Designing a nanobody against the RNA polymerase subunit rpabc3

How does a binder grip a surface where greasy and charged side chains lie side by side? It must cover the first kind without stripping the second of water and leaving them unpartnered. That is the problem posed by a patch of strands and loops on Dictyostelium discoideum rpabc3, a subunit of DNA-directed RNA polymerases I, II and III.

The target sequence: MTSILFEDTFEVKEIDPDGKKFDRVSRFVCYSENYEMDLQIDIATHIYPLGHERFKMVLASSLNLDGSSDNSGSYDTNKPSLADKYDYVMYGKIFKYQKENSSSKVSVFASFGGLLVLLQGDPRYLPGIELDARIYLLIKKA

The starting nanobody: QLQLVESGGGLVQAGGSMRLSCAASGTIYSHTLGWHRQAPGKQRELVARIGFSWTDYDDSVKGRFTISRDNTKNTVYLQMNSLKVEDTAVYYCAAELLWPGDFPESIEYWGQGTQVTVSS

The two are predicted to dock like this:
Amino acid sequence: MTSILFEDTFEVKEIDPDGKKFDRVSRFVCYSENYEMDLQIDIATHIYPLGHERFKMVLASSLNLDGSSDNSGSYDTNKPSLADKYDYVMYGKIFKYQKENSSSKVSVFASFGGLLVLLQGDPRYLPGIELDARIYLLIKKA
Amino acid sequence: QLQLVESGGGLVQAGGSMRLSCAASGTIYSHTLGWHRQAPGKQRELVARIGFSWTDYDDSVKGRFTISRDNTKNTVYLQMNSLKVEDTAVYYCAAELLWPGDFPESIEYWGQGTQVTVSS
């Protein structure tokens, strides 16, 4: 049993391509390095500054290193956790999972406290990602 | 308001090649782009789609058609090789913006179409 549902390195290609709407949040358009996965992600840039650079992103069902479940959306700082290895951690929910007819690709929409994430690509690389799943999103500079 | 204009269609002999172009009136970095076609008496069907890092093709065109995009020119292309009479259709360029603004609500943009006729 593993808590990591998806992992790749992304490169930021565009920042706010449709114009900046909020002073403290930017939308990043990112291309994946390994799994041909497209990412659009809102990041609170006053907390986690990000430019045209590479970062590693992980989606996980639990922060526990032994793979055990955690559905509280919190973690115990007294135990070793997946979050110790990353710079920026969000907890959220998959609220839309969409597959077009005759397409081999899916679009996965998640919200992390109102910050939106779109991941689009081959669902074979997204086992355990399903509608209404609660997930952690973890980022570190690459 | 993104506008899409197709070009490059026309008459071609079976076995021939043709390249369709689709010019967008604005940036396409945030869009999934594609080509659809509609043969006489048939429903519009997907031909090819292109994301940022991936492409996807209908089985009927795999190995014969290639979709590509040039984001700096705001243009998407469809290279069609080894054309068959059954490829005869109006070809439409499409762009999909999956989360415009504050809501993850898709918006689809369509061109007017370009006729491709493959004669035997």
């Amino acid at each position: 049993m593993t808590s990591i549902l998806f992992e790749d390195t992304f490169e930021v290609k565009e920042i706010d391509p449709d114009g900046k709407k909020f002073d403290r949040v930017s939308r990043f358009v990112c291309y994946s390095e390994n799994y041909e996965m497209d990412l659009q992600i809102d990041i609170a840039t006053h907390i986690y500054p990000l430019g045209h650079e590479r970062f590693k992103m992980v989606l996980a069902s639990s922060l526990n290193l032994d793979g055990s479940s955690d559905n509280s959306g919190s973690y115990d700082t007294n135990k070793p956790s997946l979050a110790d290895k990353y710079d920026y951690v969000m907890y959220g929910k998959i609220f839309k999972y969409q597959k077009e007819n005759s397409s081999s690709k899916v679009s996965v929409f998640a919200s992390f406290g109102g910050l939106l994430v779109l991941l689009q690509g081959d669902p074979r690389y997204l086992p355990g990602i399903e509608l209404d799943a609660r997930i952690y999103l973890l980022i570190k500079k690459a | 308001q993104l506008q899409l204009v197709e070009s490059g269609g026309g008459l071609v002999q079976a076995g021939g090649s043709m390249r369709l172009s689709c010019a967008a009136s604005g940036t396409i970095y945030s869009h999934t782009l594609g080509w659809h076609r509609q043969a006489p008496g048939k429903q519009r069907e997907l031909v090819a789609r292109i994301g940022f890092s991936w492409t996807d093709y209908d089985d009927s065109v795999k190995g014969r058609f290639t979709i590509s995009r040039d984001n700096t020119k705001n243009t998407v292309y469809l290279q069609m090789n080894s054309l068959k009479v059954e490829d005869t259709a109006v070809y439409y360029c499409a762009a999909e913006l999956l989360w415009p603004g504050d809501f993850p609500e898709s918006i689809e943009y369509w061109g007017q179409g370009t006729q491709v006729t493959v004669s035997s």

Every structure and change in binding here is predicted, not measured. Residues are numbered sequentially along each chain, not by an antibody scheme. All substitutions are in the binder, and each trial is compared with the best design so far, the reference.

Is S53A favourable or unfavourable for binding? Unfavourable, by prediction. In CDR2, the serine hydrogen-bonds to target D38 through both side chain and backbone. Alanine keeps only the backbone bond, and its new packing against target Y31 and M37 apparently fails to compensate in this setting. The neighbouring binder F52 also loses contact with that tyrosine.

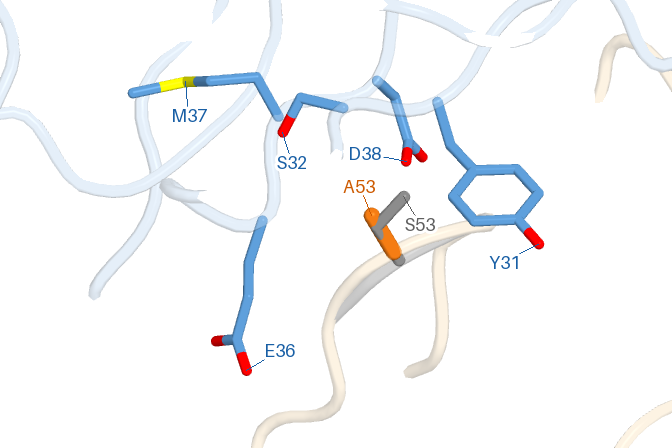
S53A beside target Y31, S32, E36, M37 and D38, with the old side chain gray, the new one orange and target residues blue. Dashes in these pictures mark polar contacts in a single prediction; only those that persist from model to model count as bonds in the text.

What does W54S+W99I do to the interaction? It is predicted to loosen it greatly. Binder W54 hydrogen-bonds to target D38, while W99 in CDR3 lies against target R27, Q40, D42 and L116 through L118. The variant cannot be placed reliably. Smaller side chains probably leave too much surface uncovered, though neither substitution can be blamed alone.

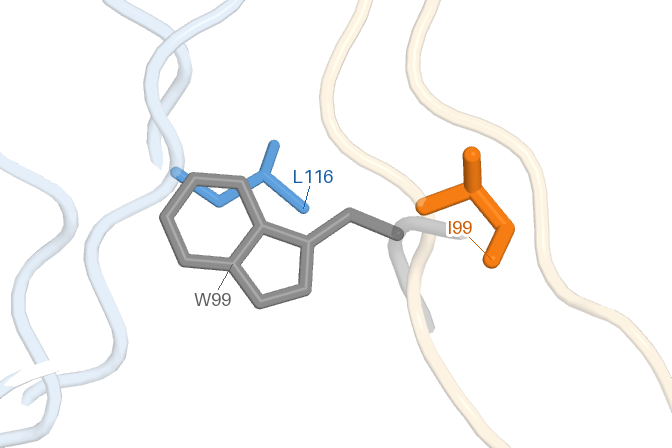
W99I near target L116, with the old binder laid onto the new pose.

Is binding gained or reduced with R49S+F52K+G101W? Sharply reduced, the prediction says. The original residues hydrogen-bond to target S103, cover target V29 and Y31, and make a backbone bond to target R27, respectively. No dependable arrangement emerges for the variant, so the cause stays unresolved.

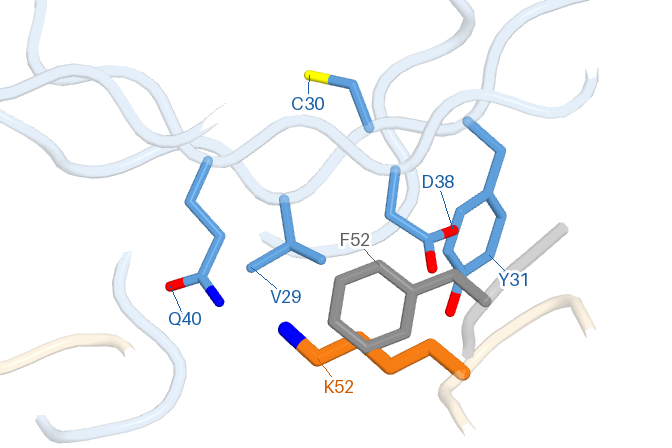
F52K with target V29, C30, Y31, D38 and Q40.

Is binding diminished in the F52L variant? No, predicted binding is slightly enhanced, and this becomes the reference. Leucine retains the packing and backbone bond at target D38 but gives up the ring's contacts with target V29, Y31 and Q40. The contacts do not explain the gain.

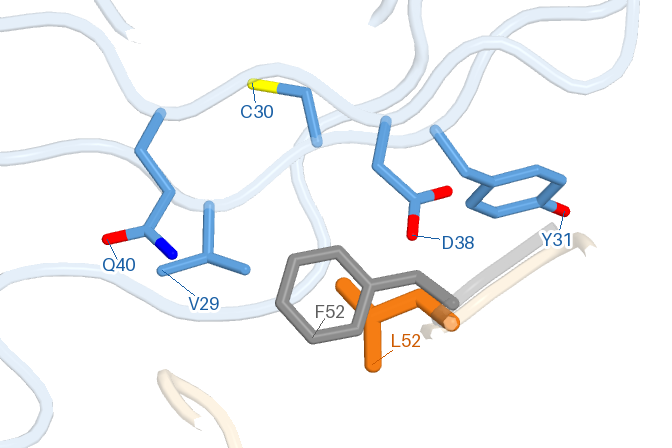
F52L with target V29, C30, Y31, D38 and Q40.

True or false: L98P+G101R+P104L makes a weaker binder? False; computed binding barely shifts, and the reference stays. In CDR3, P98 touches target F109 as well as L118, and L104 trades target F95 and K96 for L116. R101 forms a salt bridge with target D16 but approaches the positive target R27, so attraction and repulsion may offset each other.

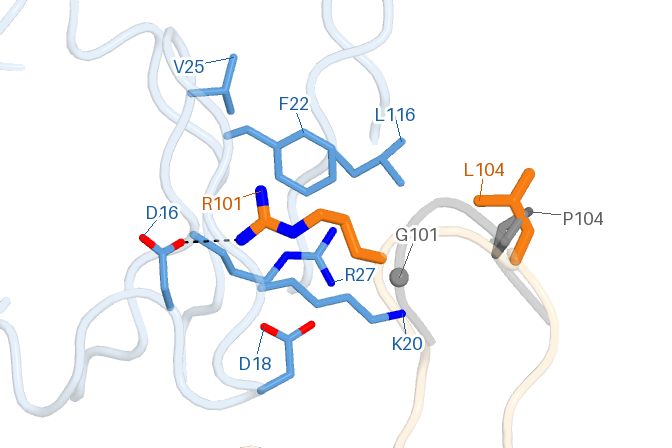
G101R+P104L with target D16, D18, K20, F22, V25, R27 and L116.

Would E96R+P104H be expected to raise or lower binding? Neither, most likely, so it is not kept. Arginine turns a like-charge encounter with target E100 into a salt bridge. Histidine, however, loses the proline's packing on target F95 and backbone bond to target K96, perhaps cancelling the benefit.

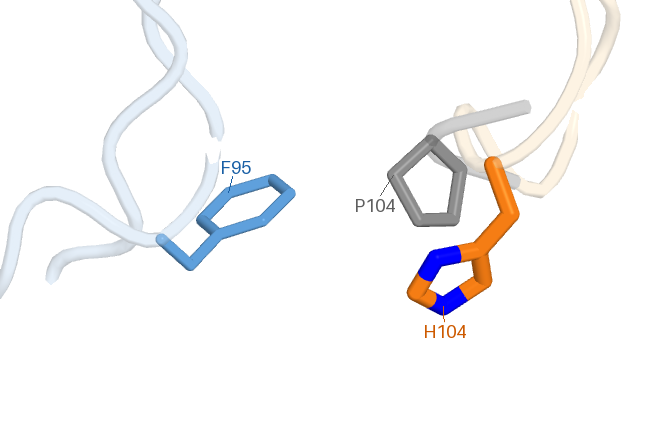
P104H beside target F95.

Is G51L+T55W favourable or unfavourable? Unfavourable, as modelled. These CDR2 positions originally just graze target D38 and K105. Leucine now reaches target F109, L118 and Q120, while tryptophan finds little to hold. The binder sits differently, suggesting that the original arrangement cannot accommodate the added bulk.

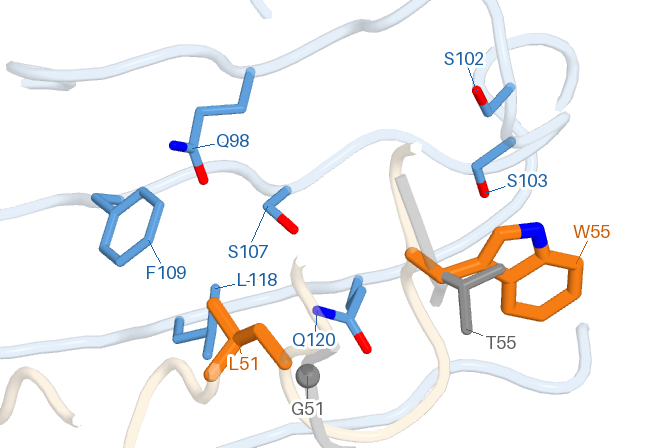
G51L+T55W with target Q98, S102, S103, S107, F109, L118 and Q120, the old binder laid onto the new pose.

What does Y29R+G101Q do to the interaction? It loosens the modelled interaction. In CDR1, arginine stays against target E14 and adds a salt bridge to it, but glutamine loses the glycine's backbone bond to target R27 and finds no lasting partner. A new charge pair does not guarantee a net gain.

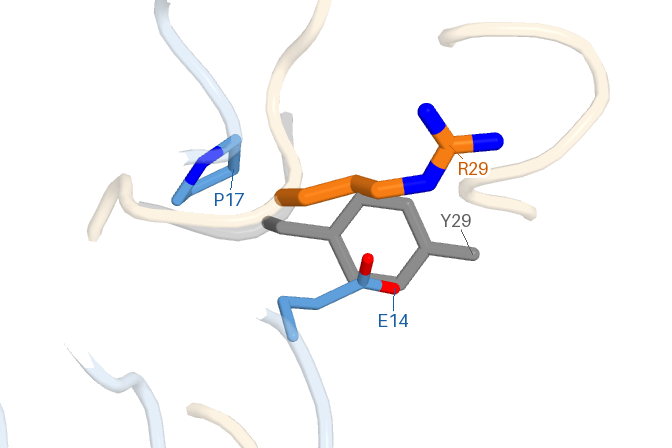
Y29R beside target E14 and P17.

Is binding gained or reduced with S53A+G101R+P104L? Slightly gained, by prediction, and all three are carried forward. Alanine exchanges a side-chain bond to target D38 for contact with target Y31, arginine only brushes target F22, and leucine has no settled partner. These contacts hardly explain the result. Each substitution has appeared in a discarded variant, so context seems to matter.

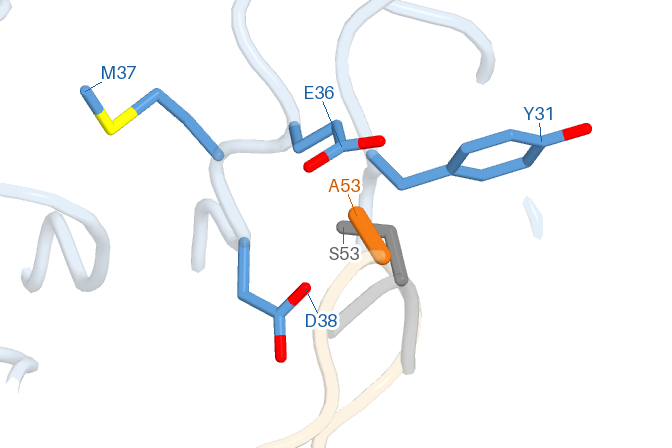
S53A with target Y31, E36, M37 and D38.

Is binding diminished with S30L+R49I+L104F? Yes, predicted binding falls. L30 adds packing against target P17 and D18, and F104 against target F95 and L116, but I49 cannot make the arginine's hydrogen bond to target S103. That loss, or crowding an aspartate with leucine, may outweigh the added contact.

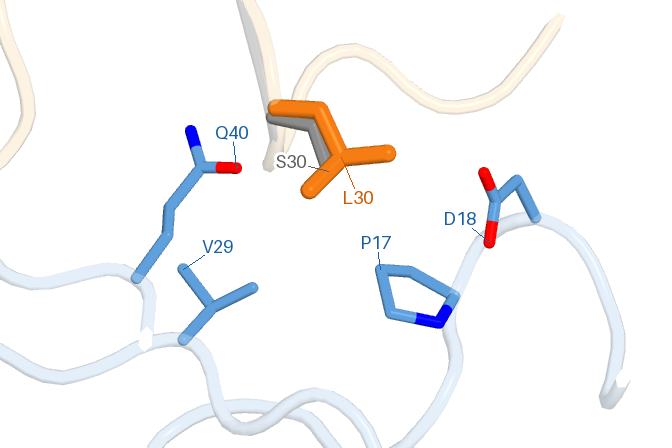
S30L with target P17, D18, V29 and Q40.

True or false: R101K weakens the binder? True, in the prediction. The charge is unchanged, and a glancing contact merely moves from target F22 to K21. Elsewhere, binder T32 and W54 both lose hold of target Q120, so the effect may be indirect.

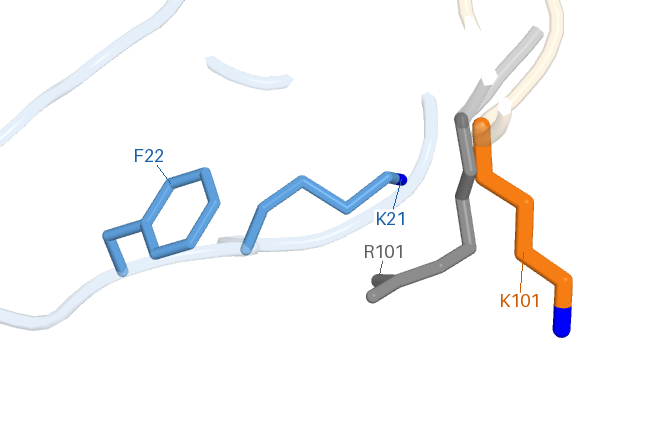
R101K near target K21 and F22.

Would P100T be expected to raise or lower binding? Raise it slightly, and it joins the reference. Either residue only skims target R27, but the adjacent binder W99 gains a hydrogen bond to target Q40. Removing proline's backbone constraint may let the tryptophan settle better.

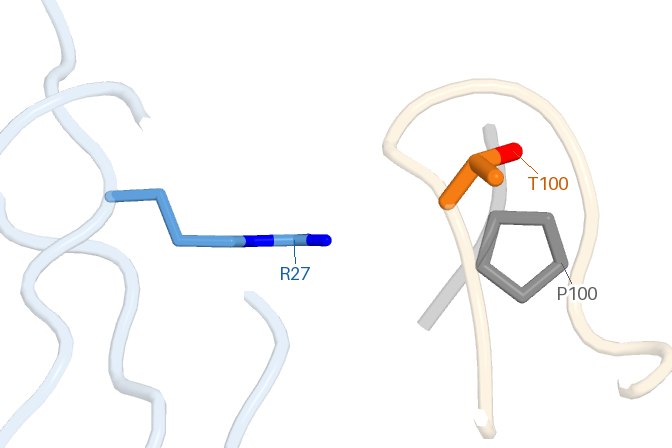
P100T beside target R27.

Is T32V+L33M+F103S favourable or unfavourable? Favourable, as computed, and all three are kept. Valine in CDR1 gives up the threonine's hydrogen bond to target Q120, while binder positions 33 and 103 have no persistent target contact before or after. The interface offers no explanation; an effect on the binder's own shape is possible.

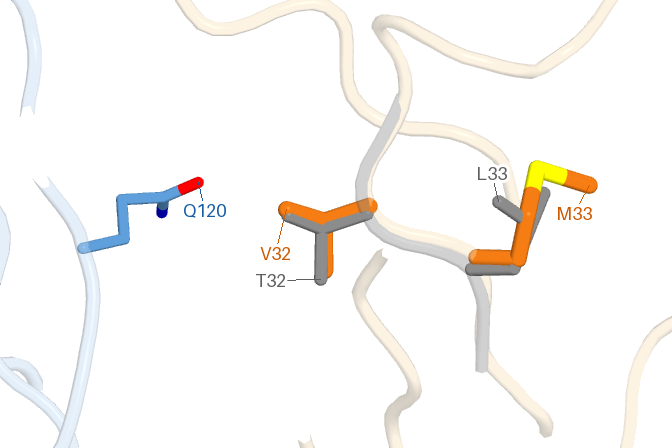
T32V+L33M with target Q120.

What does T55S do to the interaction? Nothing notable is predicted, and the reference stands. The backbone bond to target K105 fades, while the neighbouring binder D56 gains packing against target S104 and K105, plausibly an even exchange.

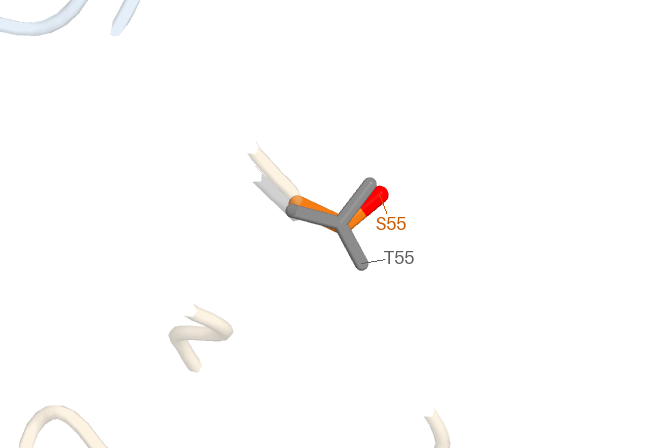
T55S, with no target residue close enough to draw.

Is binding gained or reduced with D56T+L104F? Reduced, by prediction. The aspartate hydrogen-bonds to target S103 and S104, including the latter's backbone, whereas threonine merely rests against target K105. Phenylalanine again reaches target F95 and L116, apparently too little to replace that polar network.

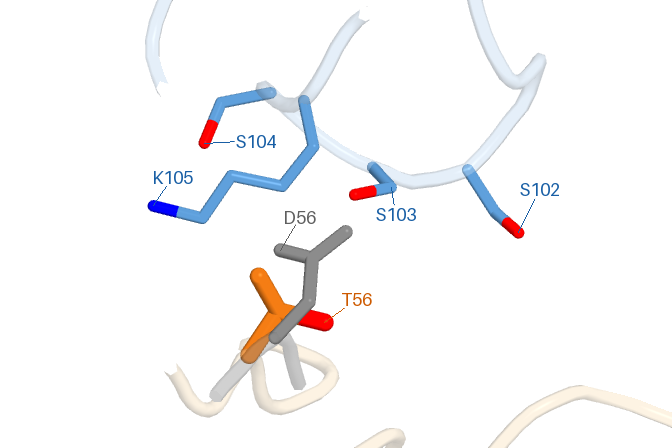
D56T with target S102, S103, S104 and K105.

Is binding diminished in the D56N+R101E variant? Yes, predicted binding drops steeply, and no trustworthy complex emerges. In the current reference, R101 forms a salt bridge with target D16, which glutamate would be expected to repel. Asparagine meanwhile removes the charge facing target S103 and S104. Either or both could be responsible.

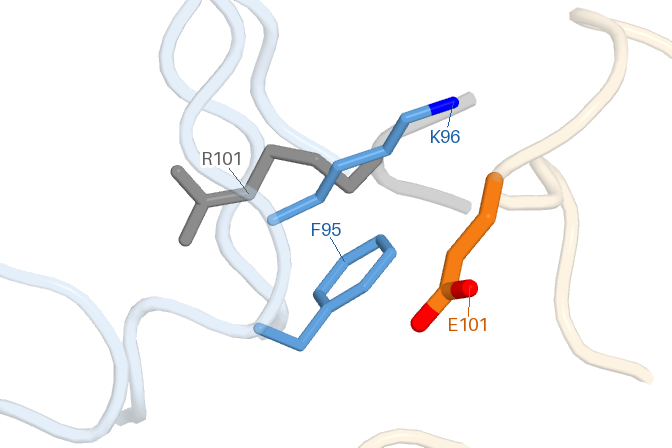
R101E with target F95 and K96, the old binder laid onto the new pose.

True or false: L98P+E108M makes a weaker binder? False; it is predicted to be stronger, and both are kept. Proline lies against target L118 as leucine did, and neither residue at binder position 108 steadily touches the target. A stiffer CDR3 or the removal of a charge might help, but the contacts do not say.

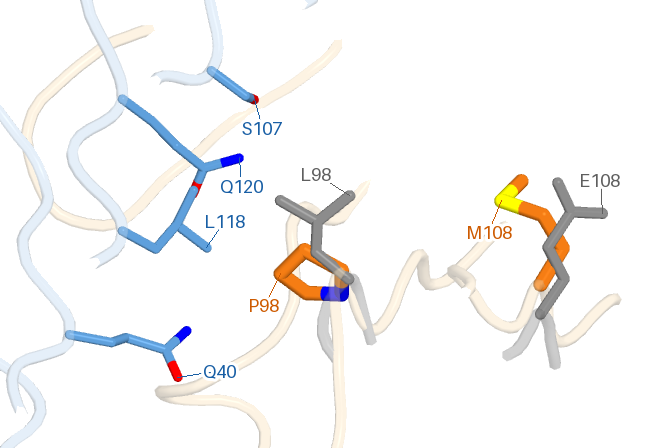
L98P+E108M with target Q40, S107, L118 and Q120.

The best design overall carries T32V+L33M+F52L+S53A+L98P+P100T+G101R+F103S+P104L+E108M. It is predicted to bind far better than the start, with a confidently modelled interface.

Its sequence: QLQLVESGGGLVQAGGSMRLSCAASGTIYSHVMGWHRQAPGKQRELVARIGLAWTDYDDSVKGRFTISRDNTKNTVYLQMNSLKVEDTAVYYCAAELPWTRDSLESIMYWGQGTQVTVSS

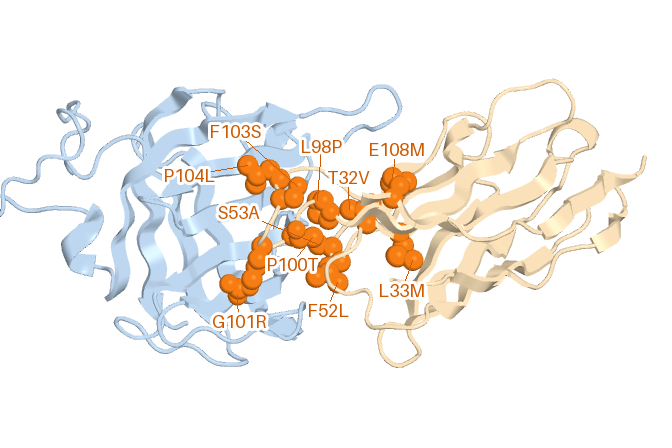
The final complex, with the target pale blue, the binder pale orange and side chains that differ from the start as orange spheres.

What, then, does this target want? In CDR2, the predictions favour backbone bonds to target D38 from leucine at 52 and alanine at 53, the latter only in a suitable context. They favour retaining W54 beside the same aspartate and W99 across target F109 and L116 through L118, although these tryptophans were only replaced together. For the target's serine-rich loop, they favour the charged hydrogen-bonding partners R49 and D56.

In CDR3, the favoured design has proline at 98 against target L118, threonine at 100 and leucine at 104 against target F95, with R101 and D102 pairing with target D16 and K20. The predictions discourage lysine at 101, and combinations that shrink the tryptophans, enlarge positions 51 and 55, replace R49 or D56, make 101 acidic or put phenylalanine at 104. Extra contact alone is a poor guide, since several predicted gains come with no new contact at all.